# Mutations in a minibinder against a bacterial flavin reductase-like protein

The starting design is an 84-residue minibinder that lays its second and third helices against a bacterial flavin reductase-like domain-containing protein. All structures and binding outcomes here come from computer prediction, and none has been tested in an experiment.

Target sequence: MFSTTTKLDSSCHKQPRPTALLSVANNIMPLSWHMPVSKSPLCYAICVRDENKSYDLLHINEQFALNFLDFSYIEAFEKSGSEHGGDKFKSTGLTPKKAQTINATLIEEAYMIYECRVIDILNYGDHDVFISEVTMIHNKDVKDVKPILFTGEGYYETTSQNPQRVPRREDG

Starting design: MTEKEKVLEFLKKLDEKHRENSKMYRAFKLLEIMIKSSEDKEIMEQLELNRDAIVEEISELAKESPEFAIDFAKGKGKVIKLLN

This is the structural model for those sequences.
Amino acid sequence: MFSTTTKLDSSCHKQPRPTALLSVANNIMPLSWHMPVSKSPLCYAICVRDENKSYDLLHINEQFALNFLDFSYIEAFEKSGSEHGGDKFKSTGLTPKKAQTINATLIEEAYMIYECRVIDILNYGDHDVFISEVTMIHNKDVKDVKPILFTGEGYYETTSQNPQRVPRREDG
Amino acid sequence: MTEKEKVLEFLKKLDEKHRENSKMYRAFKLLEIMIKSSEDKEIMEQLELNRDAIVEEISELAKESPEFAIDFAKGKGKVIKLLN
């Protein structure tokens, strides 16, 4: 039996969201609100709340990176989101890495990084949508990655590490 | 209302009247951020690094829209004073 509401459920155990650390200039923060937009050209979108420091930085710089880290870094994730001001790299213990195509500080511990340049910004409430082109992808040859998935306020999980192959249809 | 608050309200009304596309939204948002005068060292550093580009963007908007240019001129002196 369904129940209905128009209010966003803050418990998203049913909709796990891959969560990255967002880099804008030298600031980092957790971000679960992101999605691919296009494969050719390669475009990616993020949604950032207007109260976050990175919101102002994004409007100024219009360049960002998404750093995807293994679940073993969950303490650093929590520190990056709970601490305001100061040097986020020092407080989290994460290692700054130089970007190749943008003016933003990357995270060496990530297993995958997207460098992005903003091409459009849309406002539909308390978040802006930043549409970007992906200008560089960094990948580590790392096995058995345990992604960080947001599953609700104060909850993060990872995958079972038991992938199931589902053959794709070759045509429509 | 403080002088800063009056300028921010002016910019808000200018945005509401003239916003036709995301390019104008982005320019108005930048002006708002500059006027708010952040105590965050990194925000202020990034604003300085991008100052010339921001000024050029506003200048281009004024050239493209005479109606915007006319309305912006009504508060331009106060905006420039706060930015300097």
């Amino acid at each position: 039996m369904f129940s209905t509401t128009t209010k966003l459920d803050s418990s998203c155990h049913k909709q796990p969201r891959p969560t990255a650390l967002l880099s804008v200039a030298n600031n980092i923060m957790p971000l679960s609100w992101h999605m691919p937009v296009s494969k050719s050209p390669l475009c990616y979108a993020i949604c950032v709340r207007d109260e976050n420091k990175s919101y102002d930085l994004l409007h100024i710089n219009e360049q960002f990176a998404l750093n995807f880290l293994d679940f073993s870094y969950i303490e650093a994730f929590e520190k990056s989101g709970s601490e305001h001001g100061g040097d986020k790299f020092k407080s989290t213990g994460l290692t700054p890495k130089k970007a190749q195509t943008i003016n933003a500080t990357l995270i060496e511990e990530a297993y995958m990084i997207y460098e992005c340049r903003v091409i459009d910004i849309l406002n539909y409430g308390d978040h802006d949508v930043f549409i970007s082109e992906v200008t560089m992808i960094h990948n580590k040859d790392v096995k058995d990655v345990k992604p960080i998935l947001f599953t609700g306020e104060g909850y993060y999980e990872t995958t079972s590490q038991n992938p199931q192959r589902v053959p794709r249809r070759e045509d429509g | 209302m403080t002088e800063k608050e009056k300028v921010l309200e002016f910019l808000k009304k200018l945005d509401e009247k003239h916003r036709e596309n995301s390019k104008m939204y982005r320019a108005f948002k930048l002006l708002e951020i500059m006027i708010k005068s952040s105590e965050d060292k990194e925000i202020m550093e990034q604003l300085e690094l991008n100052r010339d580009a921001i000024v050029e963007e506003i200048s281009e908007l004024a050239k493209e829209s005479p109606e915007f240019a006319i309305d912006f001129a009504k508060g331009k002196g106060k905006v420039i004073k706060l930015l300097n």

The binder's Leu30, Ile33, Ile43 and Leu47 cover a hydrophobic patch formed by Leu57 and Ile60 on a target helix. On one side, binder Ser22, Tyr25 and Arg26 reach the target's acidic Asp120, Asp128 and Glu62, respectively. On the other, binder Asp40 and Glu42 pair with target Lys53.

1. What does K29Y/N50I do to the starting design? Predicted affinity is much lower, and the mutant has no reliable placement. Binder Lys29 originally lies against target Tyr55 and His59, and binder Asn50 against target Ile60. A rigid ring or a branched side chain may fit these spots poorly, but the two effects cannot be separated.

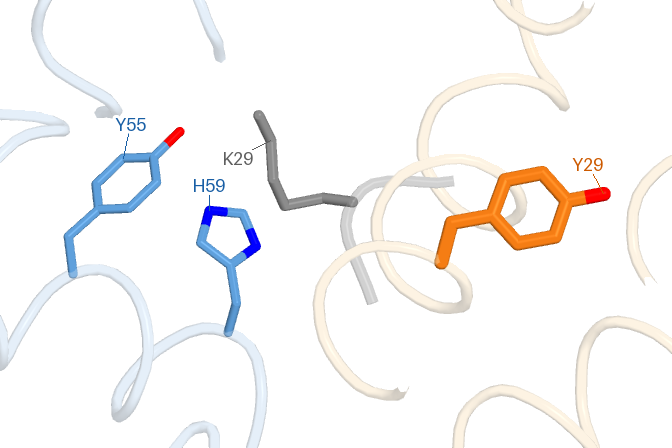
K29Y overlaid on the earlier pose, with the old side chain gray, the new one orange, and target Tyr55 and His59 blue. Only one of the repeated predictions is pictured each time, with dashes for its possible hydrogen bonds; the text counts only contacts that most of the models share.

2. How does Y25R, in helix 2, fare? The modelled interaction gets stronger, making this the best design so far. Arginine keeps the hydrogen bond to target Tyr55 and replaces tyrosine's hydrogen bond to target Asp128 with a salt bridge. Binder Arg26 also gains hydrogen bonds to the backbone of target His59 and Ile60. A positive charge probably suits this acidic edge.

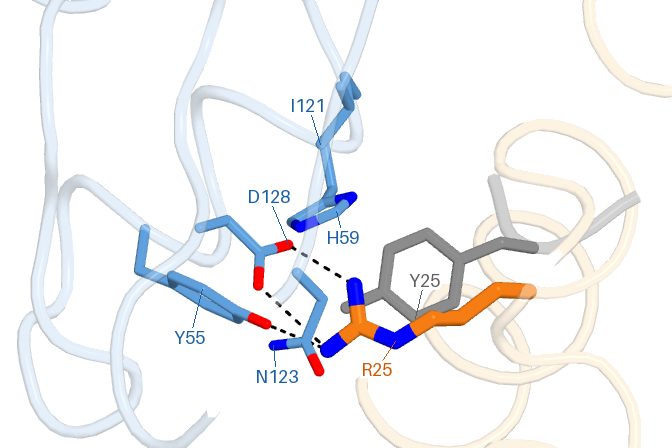
Y25R with target Tyr55, His59, Asn123 and Asp128.

3. With Arg25 carried forward, what follows from R26T/D40E? This mutant is expected to be a much weaker binder, and its position is uncertain. Threonine is uncharged and probably too short to replace binder Arg26, which bonds to the target backbone and pairs with target Glu62. Glutamate preserves the charge facing target Lys53, though its extra length could also matter.

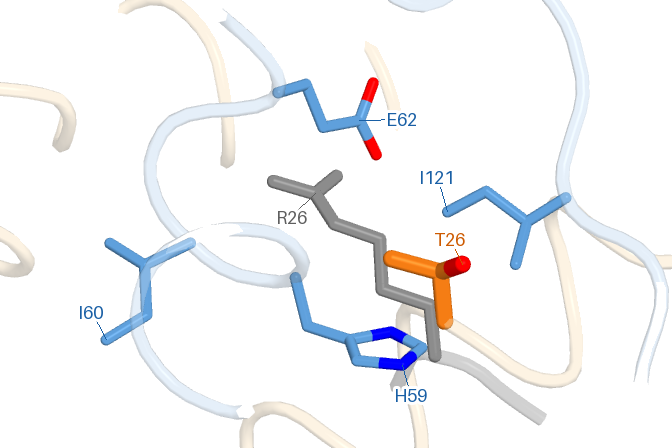
R26T with target His59, Ile60 and Glu62.

4. What happens with E42D/I43E, in helix 3? Predicted affinity is far lower, with no dependable docking. In the best design so far, Ile43 touches target Lys53, Leu57 and Ile60, so glutamate would bring a charge into largely hydrophobic surroundings. Shortening binder Glu42 may also cost its hydrogen bond to the backbone of target Asn26.

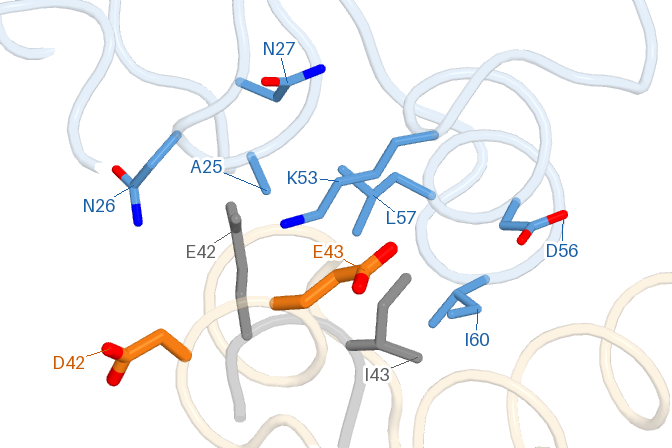
E42D/I43E overlaid on the earlier pose, near target Asn26, Lys53 and Leu57.

5. How does I33Y/K36N/D40Y compare? The modelled interaction gets much weaker, and no clear arrangement emerges. The mutations remove the charges behind two salt bridges, binder Lys36 to target Asp56 and binder Asp40 to target Lys53. Tyrosine may also be too bulky where binder Ile33 meets target Asp56 and Ile60.

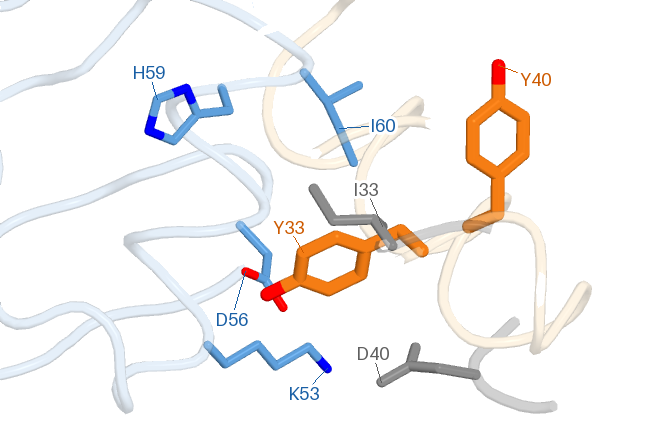
I33Y and D40Y overlaid on the earlier pose, near target Lys53, Asp56 and Ile60.

6. What is the effect of R25A/I33L/D40T? A much weaker binder is expected, without a trustworthy pose. Alanine cannot reproduce binder Arg25's salt bridge to target Asp128, nor threonine binder Asp40's to target Lys53. Those losses could explain the result, so it says little about leucine at binder position 33.

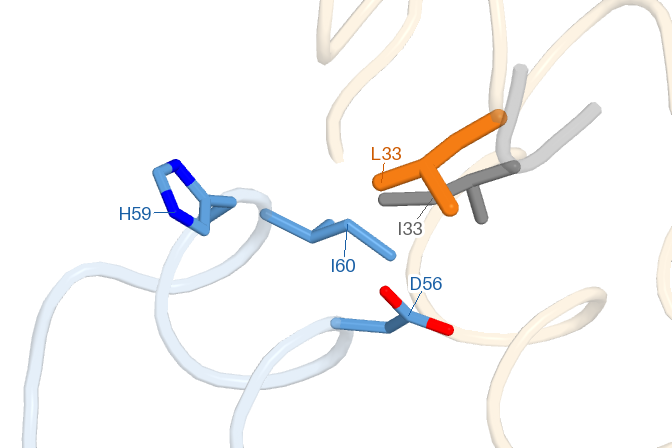
I33L with target Asp56, His59 and Ile60.

7. Where does S22L, in helix 2, leave the design? Predicted affinity is lower. Binder Ser22 hydrogen-bonds to target Asp120 and rests against target Ile121, whereas leucine only grazes both. The small hydroxyl seems more useful here than added hydrophobic surface.

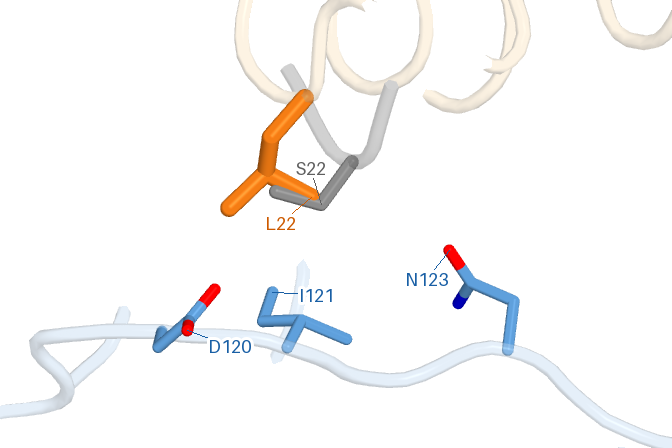
S22L with target Asp120, Ile121 and Asn123.

8. What comes of D40Y/Q46Y/L47V? The modelled interaction gets far weaker, leaving the binder's placement unresolved. Binder Gln46 normally fits against target Ala25 and Leu57 and hydrogen-bonds to target Asn61, a geometry that a ring may not match. The loop also loses its charge facing target Lys53, and valine has less reach toward target Ile60.

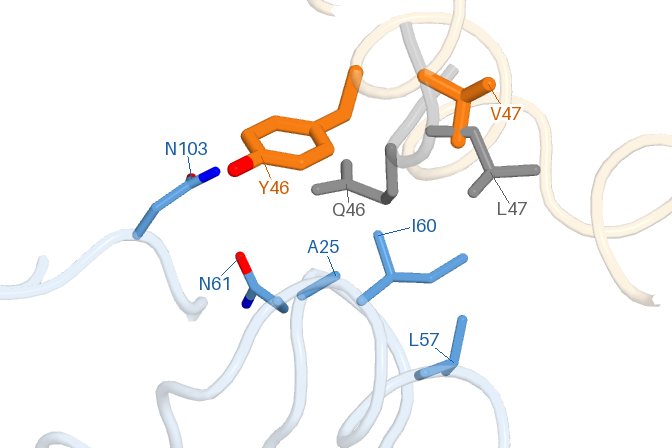
Q46Y and L47V with target Ala25, Leu57, Ile60 and Asn61.

9. How does the design respond to E42W/I43A? Its predicted affinity is much lower, and the model cannot place it reliably. Tryptophan removes an acid that pairs with target Lys53, while alanine removes most of a side chain covering target Leu57 and Ile60. Either loss could contribute.

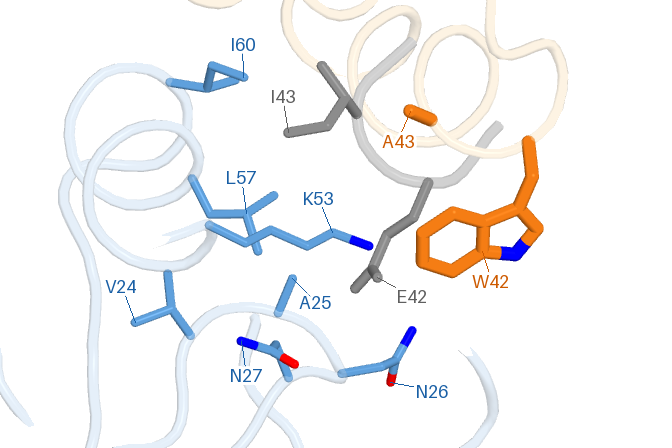
E42W/I43A overlaid on the earlier pose, near target Asn26, Lys53, Leu57 and Ile60.

10. What does E42P do? The modelled interaction gets weaker. Proline keeps neither the salt bridge to target Lys53 nor the hydrogen bond to the backbone of target Asn26. Binder Ile43 also loses contact with target Leu57 and Ile60, suggesting that the change disturbs how the start of helix 3 sits.

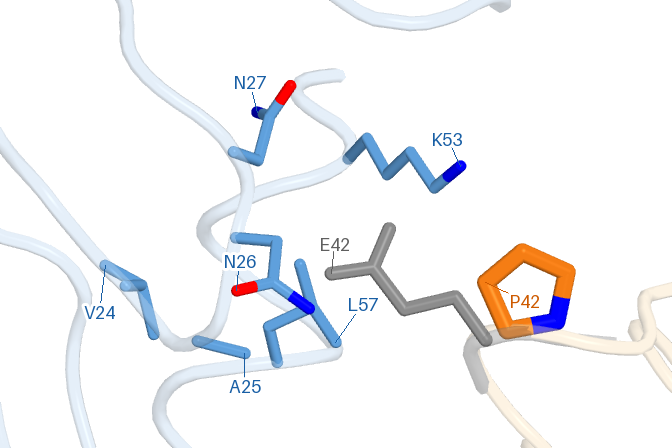
E42P with target Asn26, Lys53 and Leu57.

11. What about Q46R, further along helix 3? The mutant is expected to be a far weaker binder, with no well-defined pose. This single mutation isolates the position. Arginine is longer than glutamine and charged, and probably cannot fit beside target Ala25 and Leu57 while preserving the hydrogen bond to target Asn61.

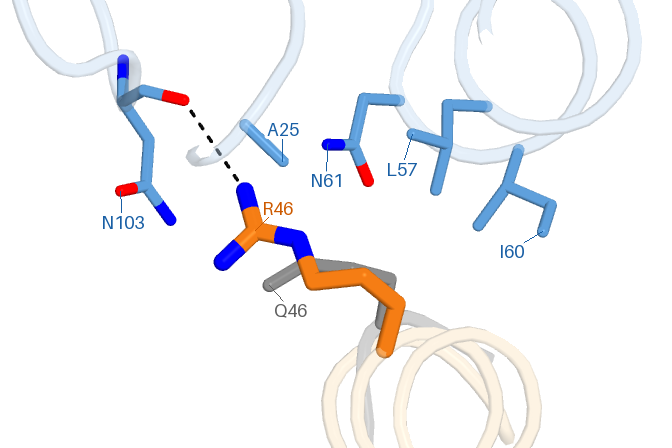
Q46R with target Ala25, Leu57 and Asn61.

12. How does R19D/S22M/D40V turn out? Predicted affinity is far lower, and the bound arrangement is unclear. Methionine lacks the hydroxyl that bonds to target Asp120, and valine lacks the charge that pairs with target Lys53. Binder Arg19, in a loop, has no consistent contact beforehand, though an acid there might be repelled by the target's acidic edge.

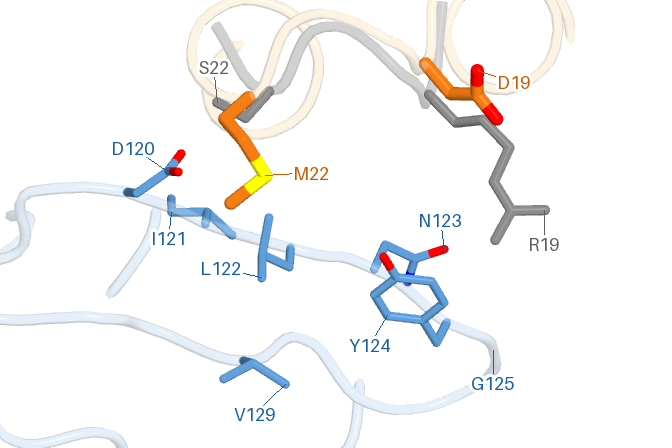
R19D and S22M overlaid on the earlier pose, near target Asp120, Ile121 and Asn123.

13. What results from I33T/L49R? A weaker binder is expected. Binder Thr33 still touches target Asp56 but loses isoleucine's contact with target Ile60. Binder Arg49 gains a hydrogen bond to target Asn103, which leucine only brushes. The new polar bond may be too little to offset the lost hydrophobic packing.

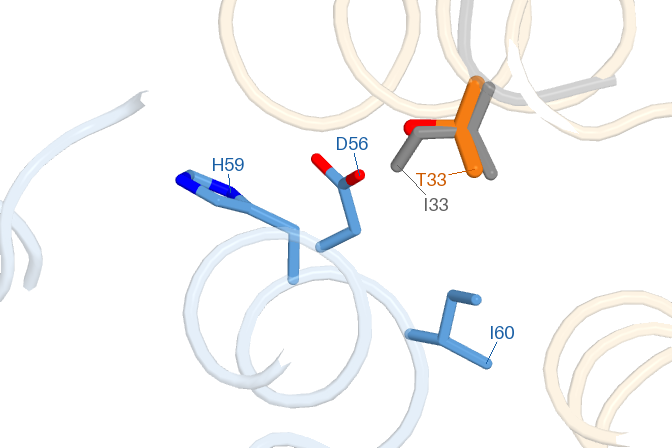
I33T with target Asp56, His59 and Ile60.

14. How does K29R/E42D/L47R perform? The modelled interaction gets weaker. Binder Arg29 leaves target Tyr55 and His59 to pair with target Asp128, and binder Arg47 hardly meets target Ile60. Binder Asp42 keeps the salt bridge to target Lys53 but loses the bond to target Asn26, while binder Ser22 loses its contacts. One new salt bridge apparently cannot cover these losses.

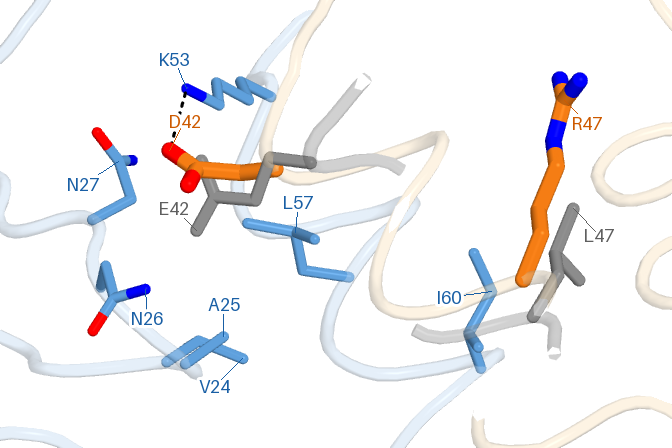
E42D and L47R with target Asn26, Lys53 and Ile60.

15. What does K41P/I43L do, at the start of helix 3? Predicted affinity is higher, and this becomes the best design so far. Binder Leu43 touches only target Leu57, but binder Glu42 gains contact with that residue and binder Gln46 with target Ile60. Binder Pro41, like the lysine it replaces, makes no lasting contact. Proline can suit a helix's first turn, though neither mutation can be credited alone.

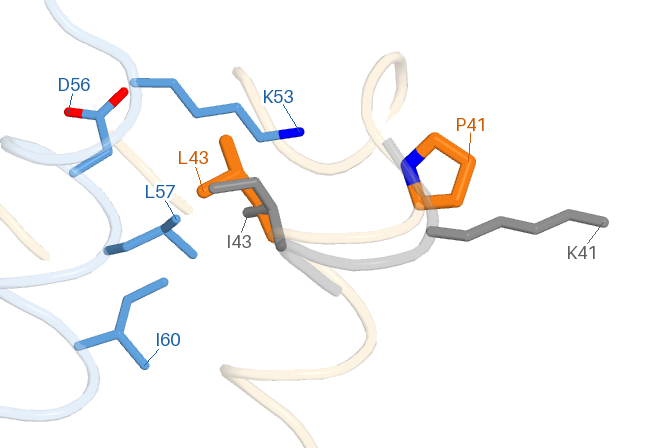
K41P/I43L with target Lys53, Leu57 and Ile60.

16. On this background, how does K36R/L43I/L47F fare? Predicted affinity is about unchanged, and the mutant is set aside. Binder Arg36 keeps the salt bridge to target Asp56, binder Ile43 regains target Lys53 and Ile60, and binder Phe47 takes over leucine's contact with target Ile60. Added packing may be offset by the loss of two polar links, binder Arg25 to target Asp128 and binder Asn50 to target Asn61.

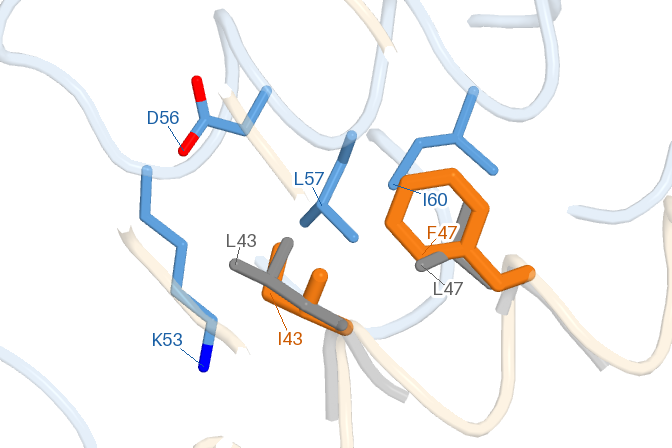
L43I and L47F with target Lys53, Asp56, Leu57 and Ile60.

17. What happens with D15E/L43I/L47F? The modelled interaction gets stronger, and these mutations are kept. Binder Ile43 and Phe47 make the same contacts as in the previous mutant, but binder Arg25 retains its salt bridge to target Asp128, which may help. The two mutants differ only at binder positions 15 and 36. Position 15, in helix 1, has no stable target contact with either acid, so the contacts do not explain its role.

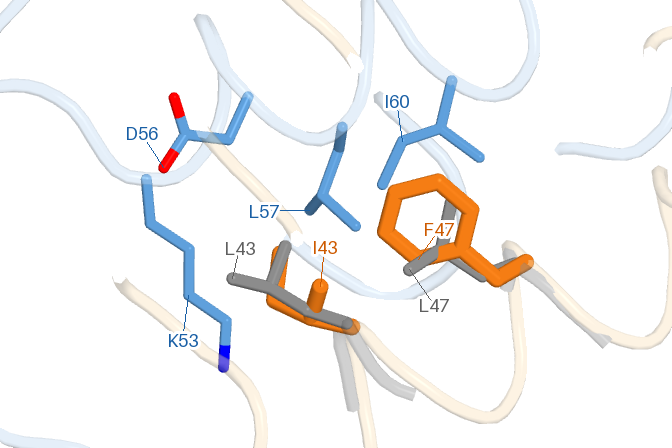
L43I and L47F beside target Lys53, Leu57 and Ile60.

The best design overall is mutant 17, which is expected to be a much stronger binder than the starting design. It carries D15E/Y25R/K41P/L47F, with position 43 back to isoleucine.

Final design: MTEKEKVLEFLKKLEEKHRENSKMRRAFKLLEIMIKSSEDPEIMEQFELNRDAIVEEISELAKESPEFAIDFAKGKGKVIKLLN

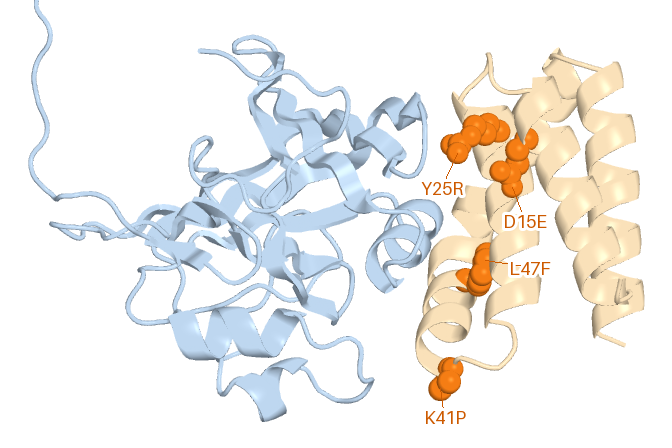
The final complex, with the target pale blue, the binder pale orange, and side chains that differ from the start as orange spheres.

The predictions favor a binder that covers target Leu57 and Ile60 with hydrophobic side chains, here Leu30, Ile43 and Phe47, with Ile33 alongside. Binder position 46 favors glutamine, which lies on the same patch and hydrogen-bonds to target Asn61.

Around that center, they favor matched polar groups. Binder Arg25 and Arg26 pair with target Asp128 and Glu62, the small binder Ser22 bonds to target Asp120, and binder Lys29 lies along target Tyr55 and His59. Acids at binder positions 40 and 42 meet target Lys53, although position 40 is never changed alone.

The clearest things to avoid in the binder are arginine at 46, leucine at 22 and proline at 42, each of which lowers predicted affinity by itself. With less certainty, the combined mutants argue against putting polar or charged side chains at 33, 43 or 47, and against removing the charges that flank the hydrophobic center.